# Mutating a minibinder against a DNA ligase BRCT domain

The target is the BRCT domain of DNA ligase from Anaplasma phagocytophilum: ETASPISGKTIVFTGVLEDMSRNEAAKYAETLGAKVGNTVTTKTDILVAGSNSGSKLDTARKLGIQVMNESEWKDLLKTVSNSE

The starting design is a 70-residue minibinder: HHHHLSRRARRRLKRLLNRIFPRALDIVVRFARREGRRLGVSPEDMNRIELLIARMFMRVLFRFLDRVDQ

Structure prediction before any mutation:
Amino acid sequence: ETASPISGKTIVFTGVLEDMSRNEAAKYAETLGAKVGNTVTTKTDILVAGSNSGSKLDTARKLGIQVMNESEWKDLLKTVSNSE
Amino acid sequence: HHHHLSRRARRRLKRLLNRIFPRALDIVVRFARREGRRLGVSPEDMNRIELLIARMFMRVLFRFLDRVDQ
Repeated sequence: ETASPISGKTIVFTGVLEDMSRNEAAKYAETLGAKVGNTVTTKTDILVAGSNSGSKLDTARKLGIQVMNESEWKDLLKTVSNSE
Repeated sequence: HHHHLSRRARRRLKRLLNRIFPRALDIVVRFARREGRRLGVSPEDMNRIELLIARMFMRVLFRFLDRVDQ
């Protein structure tokens, strides 16, 4: 109730998003209680990968980090909007 | 309602909404925090209010985004 689904999680955004900038996505994440990182580390909980994601995606896969595409990210945000 | 907006126009409207909403949310949350401090609202109650505000903003945002895609 006092937390969102991503509260306390560390999220990295990479690549090109179609409907929002990475900075706008980061602002949504921060307002919902997440930390936004610039690099993928063992502390990263989620990588949100747009097009042309490159080496950060490879690193996330090697570390077993959850990967989301932009559609999944938007679905997560929509899930928050439906939590009454 | 079915609108025959071009793909470019739809993209521009989505970009506008995503520029507006995070800034507006930040402003409202900062104001709510200031007023909560003045009123002596507990940290737990402030967290609840801030999350409620965020959820309401996301609800409105996604209703607009869905209409743009129609």

The binder lays two helices across the site. Helix 1 meets the target's D19–M20 loop and the helical face bearing E24, K27, Y28 and T31. Helix 2 also reaches target Y28, along with T2, A3 and the stretch from K74 to S83. All structures here are predicted, and the verdicts on binding are computed from them rather than measured.

1. R19E/L61V changes two residues of the starting design: R19 on helix 1, which grazes target E24, and L61 on helix 2, which rests on target Y28. Given this pair, the binder is predicted to bind worse. The variant has no reliable placement on the target, so contacts cannot explain the loss, and neither mutation can be blamed alone.

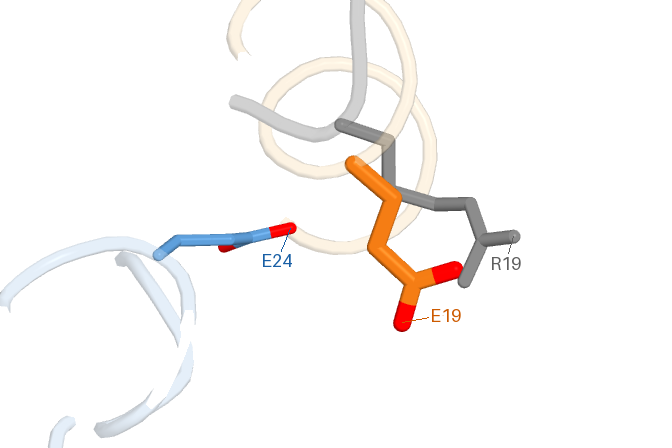
R19E is shown beside target E24, with the old side chain gray, the new one orange and the target blue. Dashes in these pictures mark polar contacts in a single prediction; the text goes by what most predictions agree on, which may be fewer bonds.

2. R55K alters a helix 2 arginine lying against target V80 and S83. Judged against the running best, it confers improved predicted binding and is carried forward. The lysine still touches V80 and now hydrogen bonds to S83, while binder A54 reaches target T31. A slimmer side chain of the same charge may fit this spot better.

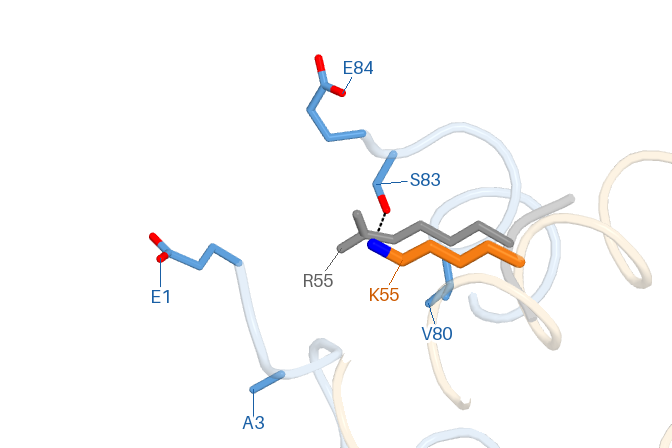
R55K is shown with target E1, A3, V80, S83 and E84.

3. Consider E50V, which replaces a helix 2 glutamate that only brushes target T31. It tends to improve modelled binding and joins R55K in the running best. The valine is just as peripheral, so its own contacts do not explain the gain. Elsewhere, binder M58 picks up target V80, while binder N18 lets go of target M20 and Y28.

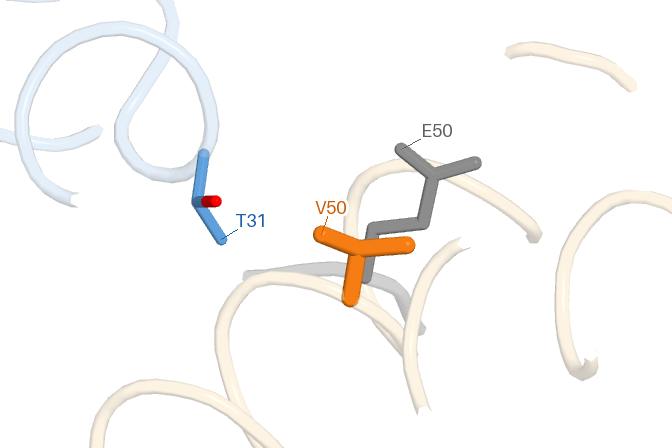
E50V is shown with target T31.

4. F62Q replaces a helix 2 ring that sits against target L77, K78 and S81. The computed result is weaker binding, and F62 stays. Glutamine keeps only the K78 contact. The leucine and the hydrocarbon stem of the lysine probably suit a broad nonpolar ring better than a polar amide.

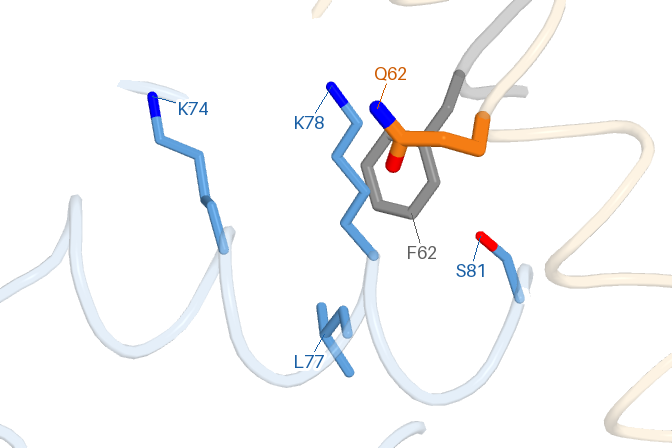
F62Q is shown with target K74, L77, K78 and S81.

5. D26L removes a helix 1 aspartate that forms a salt bridge with target K27. With this mutation, the binder is expected to bind about as before, and the running best stands. Leucine lies against target K27 and T31, so nonpolar contact may roughly repay the lost charge pair.

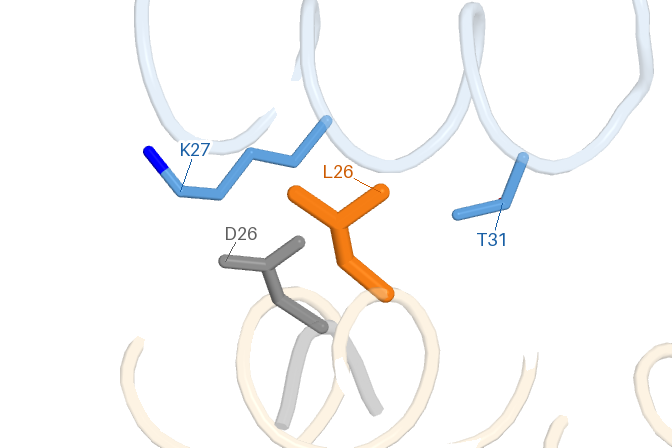
D26L is shown with target K27 and T31.

6. M58V shortens a helix 2 methionine nestled among target Y28, L32, L77 and V80. Against the running best, it confers greatly diminished predicted binding and is dropped. Valine touches target Y28, L77 and S81 but misses L32 and V80. This hydrophobic patch seems to need methionine's reach and flexibility, and β-branched valine is also less at home in a helix.

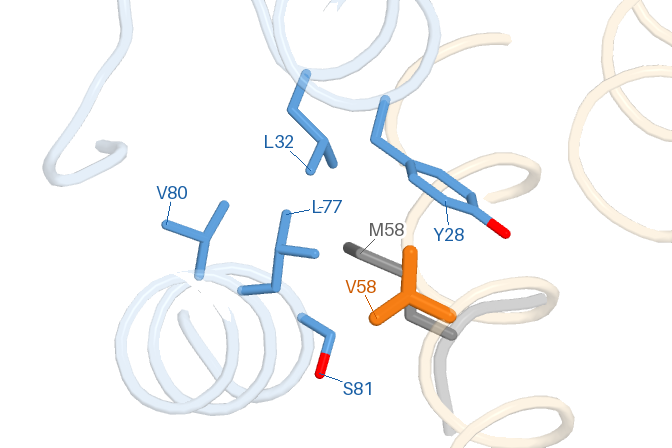
M58V is shown with target Y28, L32, L77, V80 and S81.

7. Consider R23P, at a helix 1 arginine with no persistent target contact. It tends to worsen modelled binding, so R23 remains. Proline finds no lasting partner either. It lacks a backbone amide hydrogen and may distort the helix, particularly next to binder P22. Losing a positive charge near target E24 could also matter.

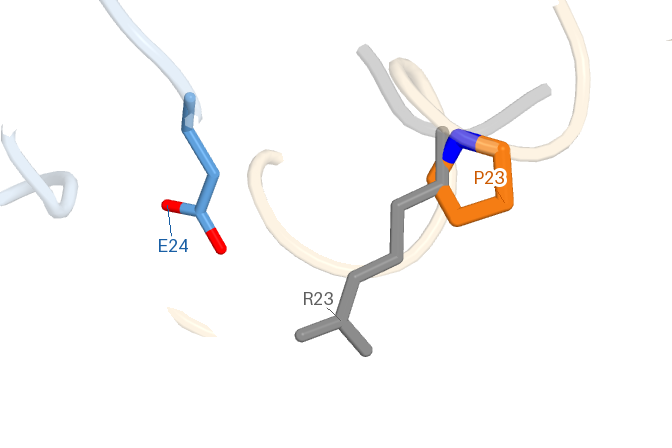
R23P is shown with target E24.

8. R19A/F21Y changes two helix 1 residues that only skim the target, R19 at target E24 and F21 at target Y28. Much weaker binding is computed, and the pair is discarded. Both new side chains make the same marginal contacts, which leaves the size of the loss unexplained. R19 has now changed in two losing variants, but neither isolates its role.

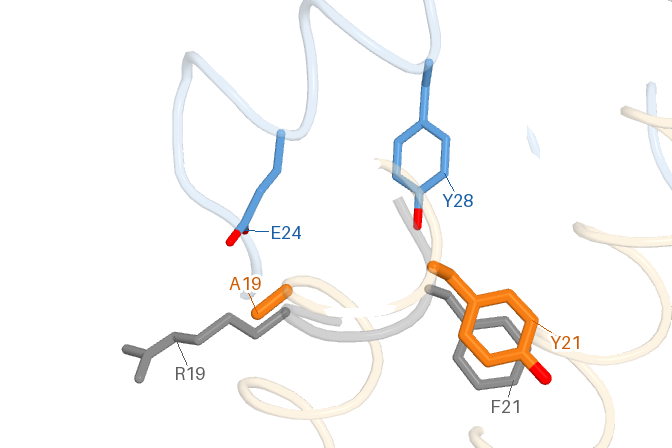
R19A/F21Y is shown with target E24 and Y28.

9. R23Y puts an aromatic ring in place of binder R23, which has no regular partner on the target. If the binder takes this mutation, it is predicted to bind worse, so the running best holds. Tyrosine does reach target K27, but binder M58 loses target L32 and L77. Since proline and tyrosine both fare worse, arginine's charge may be useful here.

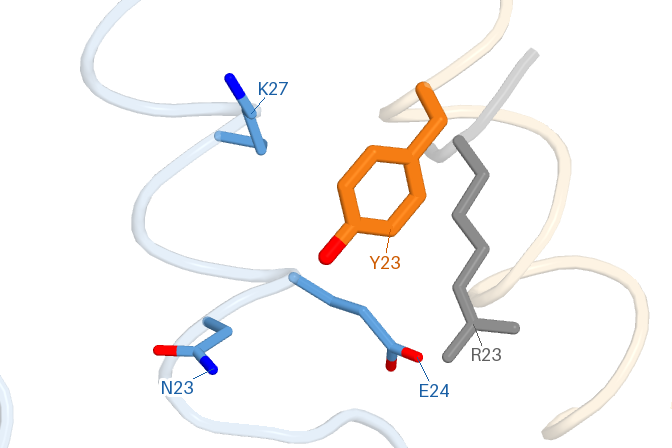
R23Y is shown with target N23, E24 and K27.

10. N18R replaces a helix 1 asparagine that hydrogen bonds to the backbone of target D19. Relative to the running best, it confers sharply diminished predicted binding and is set aside. Arginine trades that bond for a salt bridge with D19, but also comes close to target K74. Repulsion between the positive charges, or the extra length, may outweigh the new pairing.

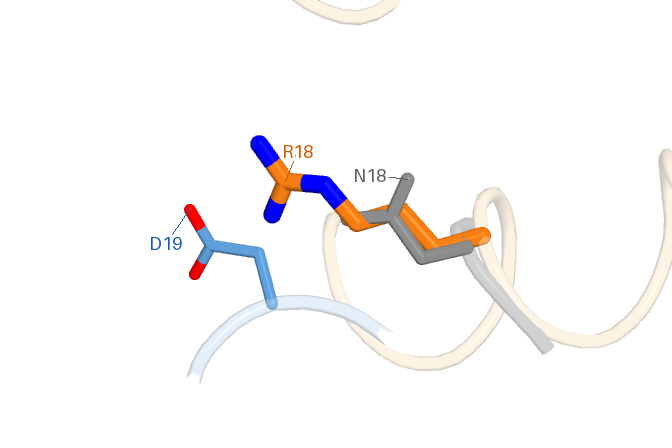
N18R is shown with target D19.

11. Consider D26K/L61Y, where binder D26 pairs with target K27 and binder L61 lightly touches target Y28. The combination worsens modelled binding greatly and is not kept. The lysine stays against target K27 and forms a salt bridge with target E30, while the tyrosine only grazes target M20 and Y28. Either the charge reversal or the bulkier ring could be responsible.

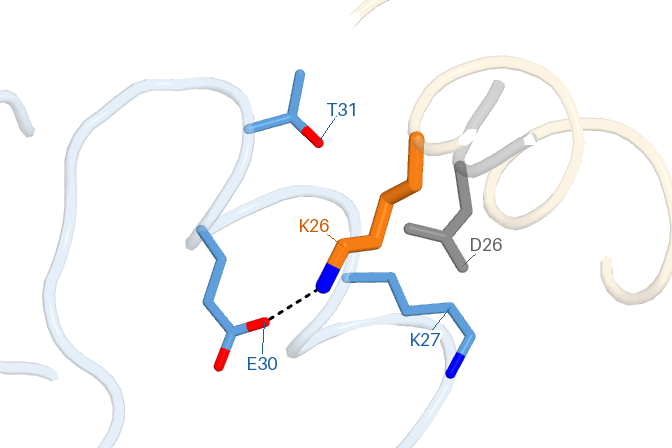
D26K is shown with target K27, E30 and T31.

12. N18M swaps the binder asparagine that bonds to the target's D19 backbone for a nonpolar chain. The computation gives much weaker binding, and the variant is dropped. Methionine leans on target K74 and uses its backbone to hydrogen bond with target Y28, but the D19 bond is gone. Together with N18R, this suggests that long, flexible side chains fit poorly here.

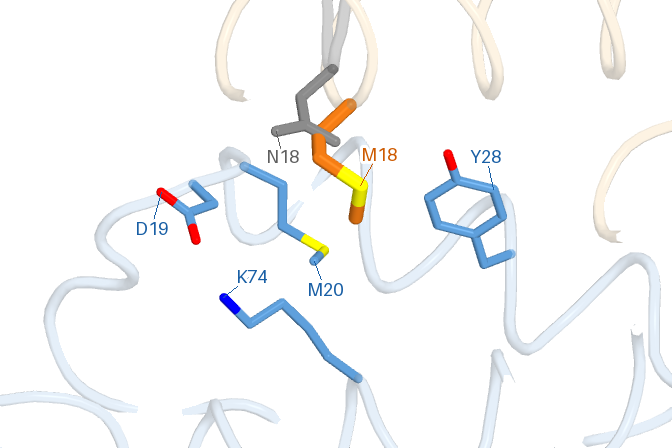
N18M is shown with target D19, M20, Y28 and K74.

13. L51N changes a helix 2 leucine that covers target T2 and A3. Given this mutation, the binder is expected to bind worse, so L51 is retained. Asparagine makes only glancing contact with target E1, T2 and A3, and binder R48 loses T2. A nonpolar side chain probably gives this end of the target a better surface to settle on.

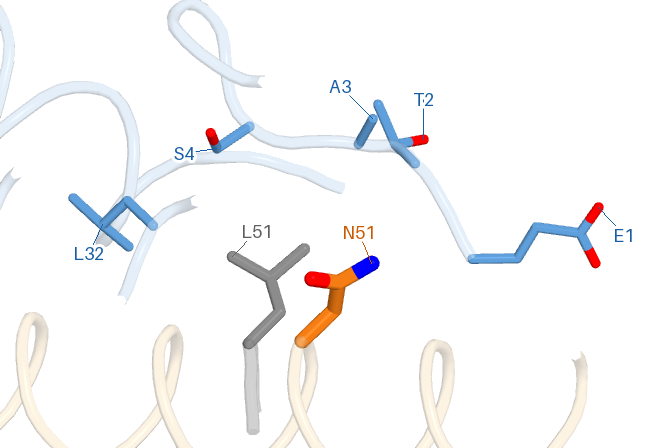
L51N is shown with target E1, T2, A3, S4 and L32.

14. R59Q replaces a helix 2 arginine that touches target S81 and hydrogen bonds to its backbone. Judged against the running best, it confers diminished predicted binding and is left behind. Glutamine preserves both interactions, so the contacts do not account for the loss. The missing positive charge is one possible cause.

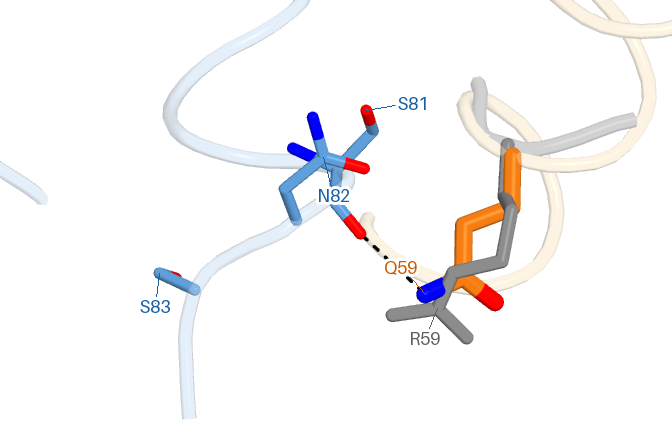
R59Q is shown with target S81, N82 and S83.

15. Consider N18H/M56I, where binder N18 bonds to the target's D19 backbone and binder M56, on helix 2, has no consistent target contact. The pair improves modelled binding greatly, and both mutations are carried forward. Histidine sits against target D19, M20 and Y28 and hydrogen bonds to Y28, while isoleucine finds no stable partner. A compact, polar ring plausibly suits this niche, although no variant separates the two mutations.

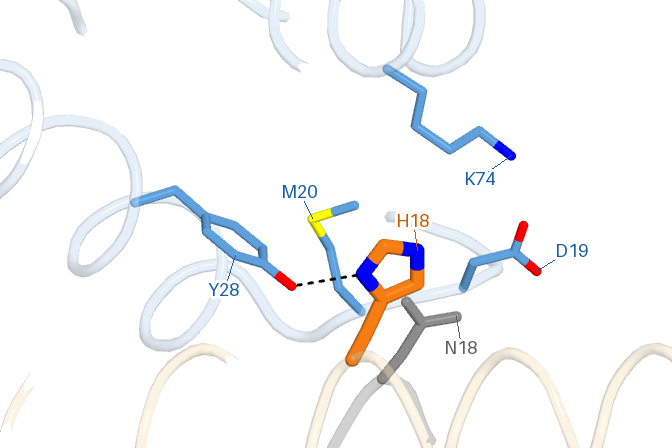
N18H is shown with target D19, M20, Y28 and K74.

16. L65E puts a negative charge on helix 2, replacing a leucine with no sustained target contact. Tighter binding is computed, and the mutation is kept. Glutamate lies against target K74 and forms a salt bridge with it, which apparently outweighs the like charge of nearby target D19. Elsewhere, binder R23 now pairs with target E24.

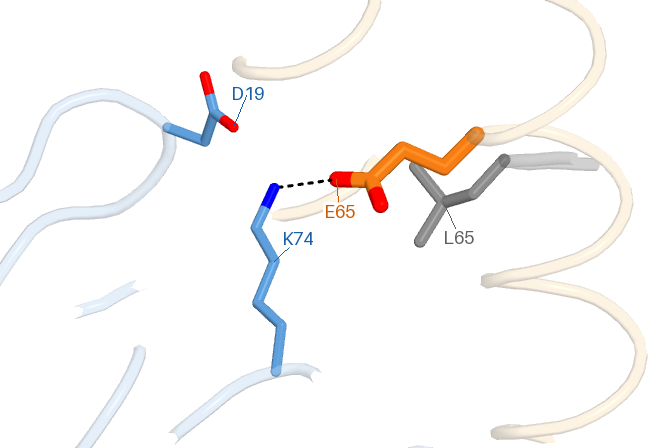
L65E is shown with target D19 and K74.

The best design overall carries N18H/E50V/R55K/M56I/L65E. It is predicted to bind far better than the start, with a confidently modelled interface.

Its sequence is: HHHHLSRRARRRLKRLLHRIFPRALDIVVRFARREGRRLGVSPEDMNRIVLLIAKIFMRVLFRFEDRVDQ

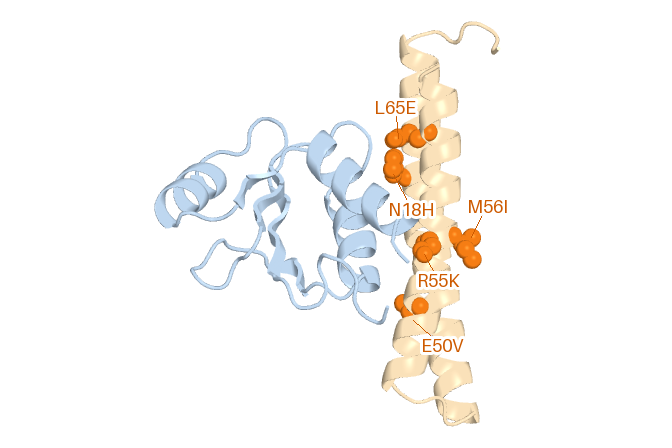
The whole final complex is shown with the target pale blue, the binder pale orange and the side chains that differ from the start as orange spheres.

Against this target, the predictions favor a nonpolar core on binder helix 2. They prefer a long, flexible methionine at 58 against target Y28, L77 and V80, a phenylalanine at 62 over target L77 and K78, and a leucine at 51 by target T2 and A3. On helix 1, they favor a histidine at 18 among target D19, M20 and Y28, though it was tried only alongside M56I.

Around that core, the favored binder residues are charged: lysine at 55 near target S83, arginine at 59 by target S81, glutamate at 65 facing target K74, and arginine at 23 near target E24. Binder position 50 does better with valine than glutamate, and position 26 accepts aspartate or leucine. The predictions argue against valine at 58, long flexible chains at 18, polar amides at 51, 59 or 62, and proline or tyrosine at 23. They also show that a new salt bridge is no guarantee of improvement, so each is best weighed against the neighboring charges and the interaction it replaces.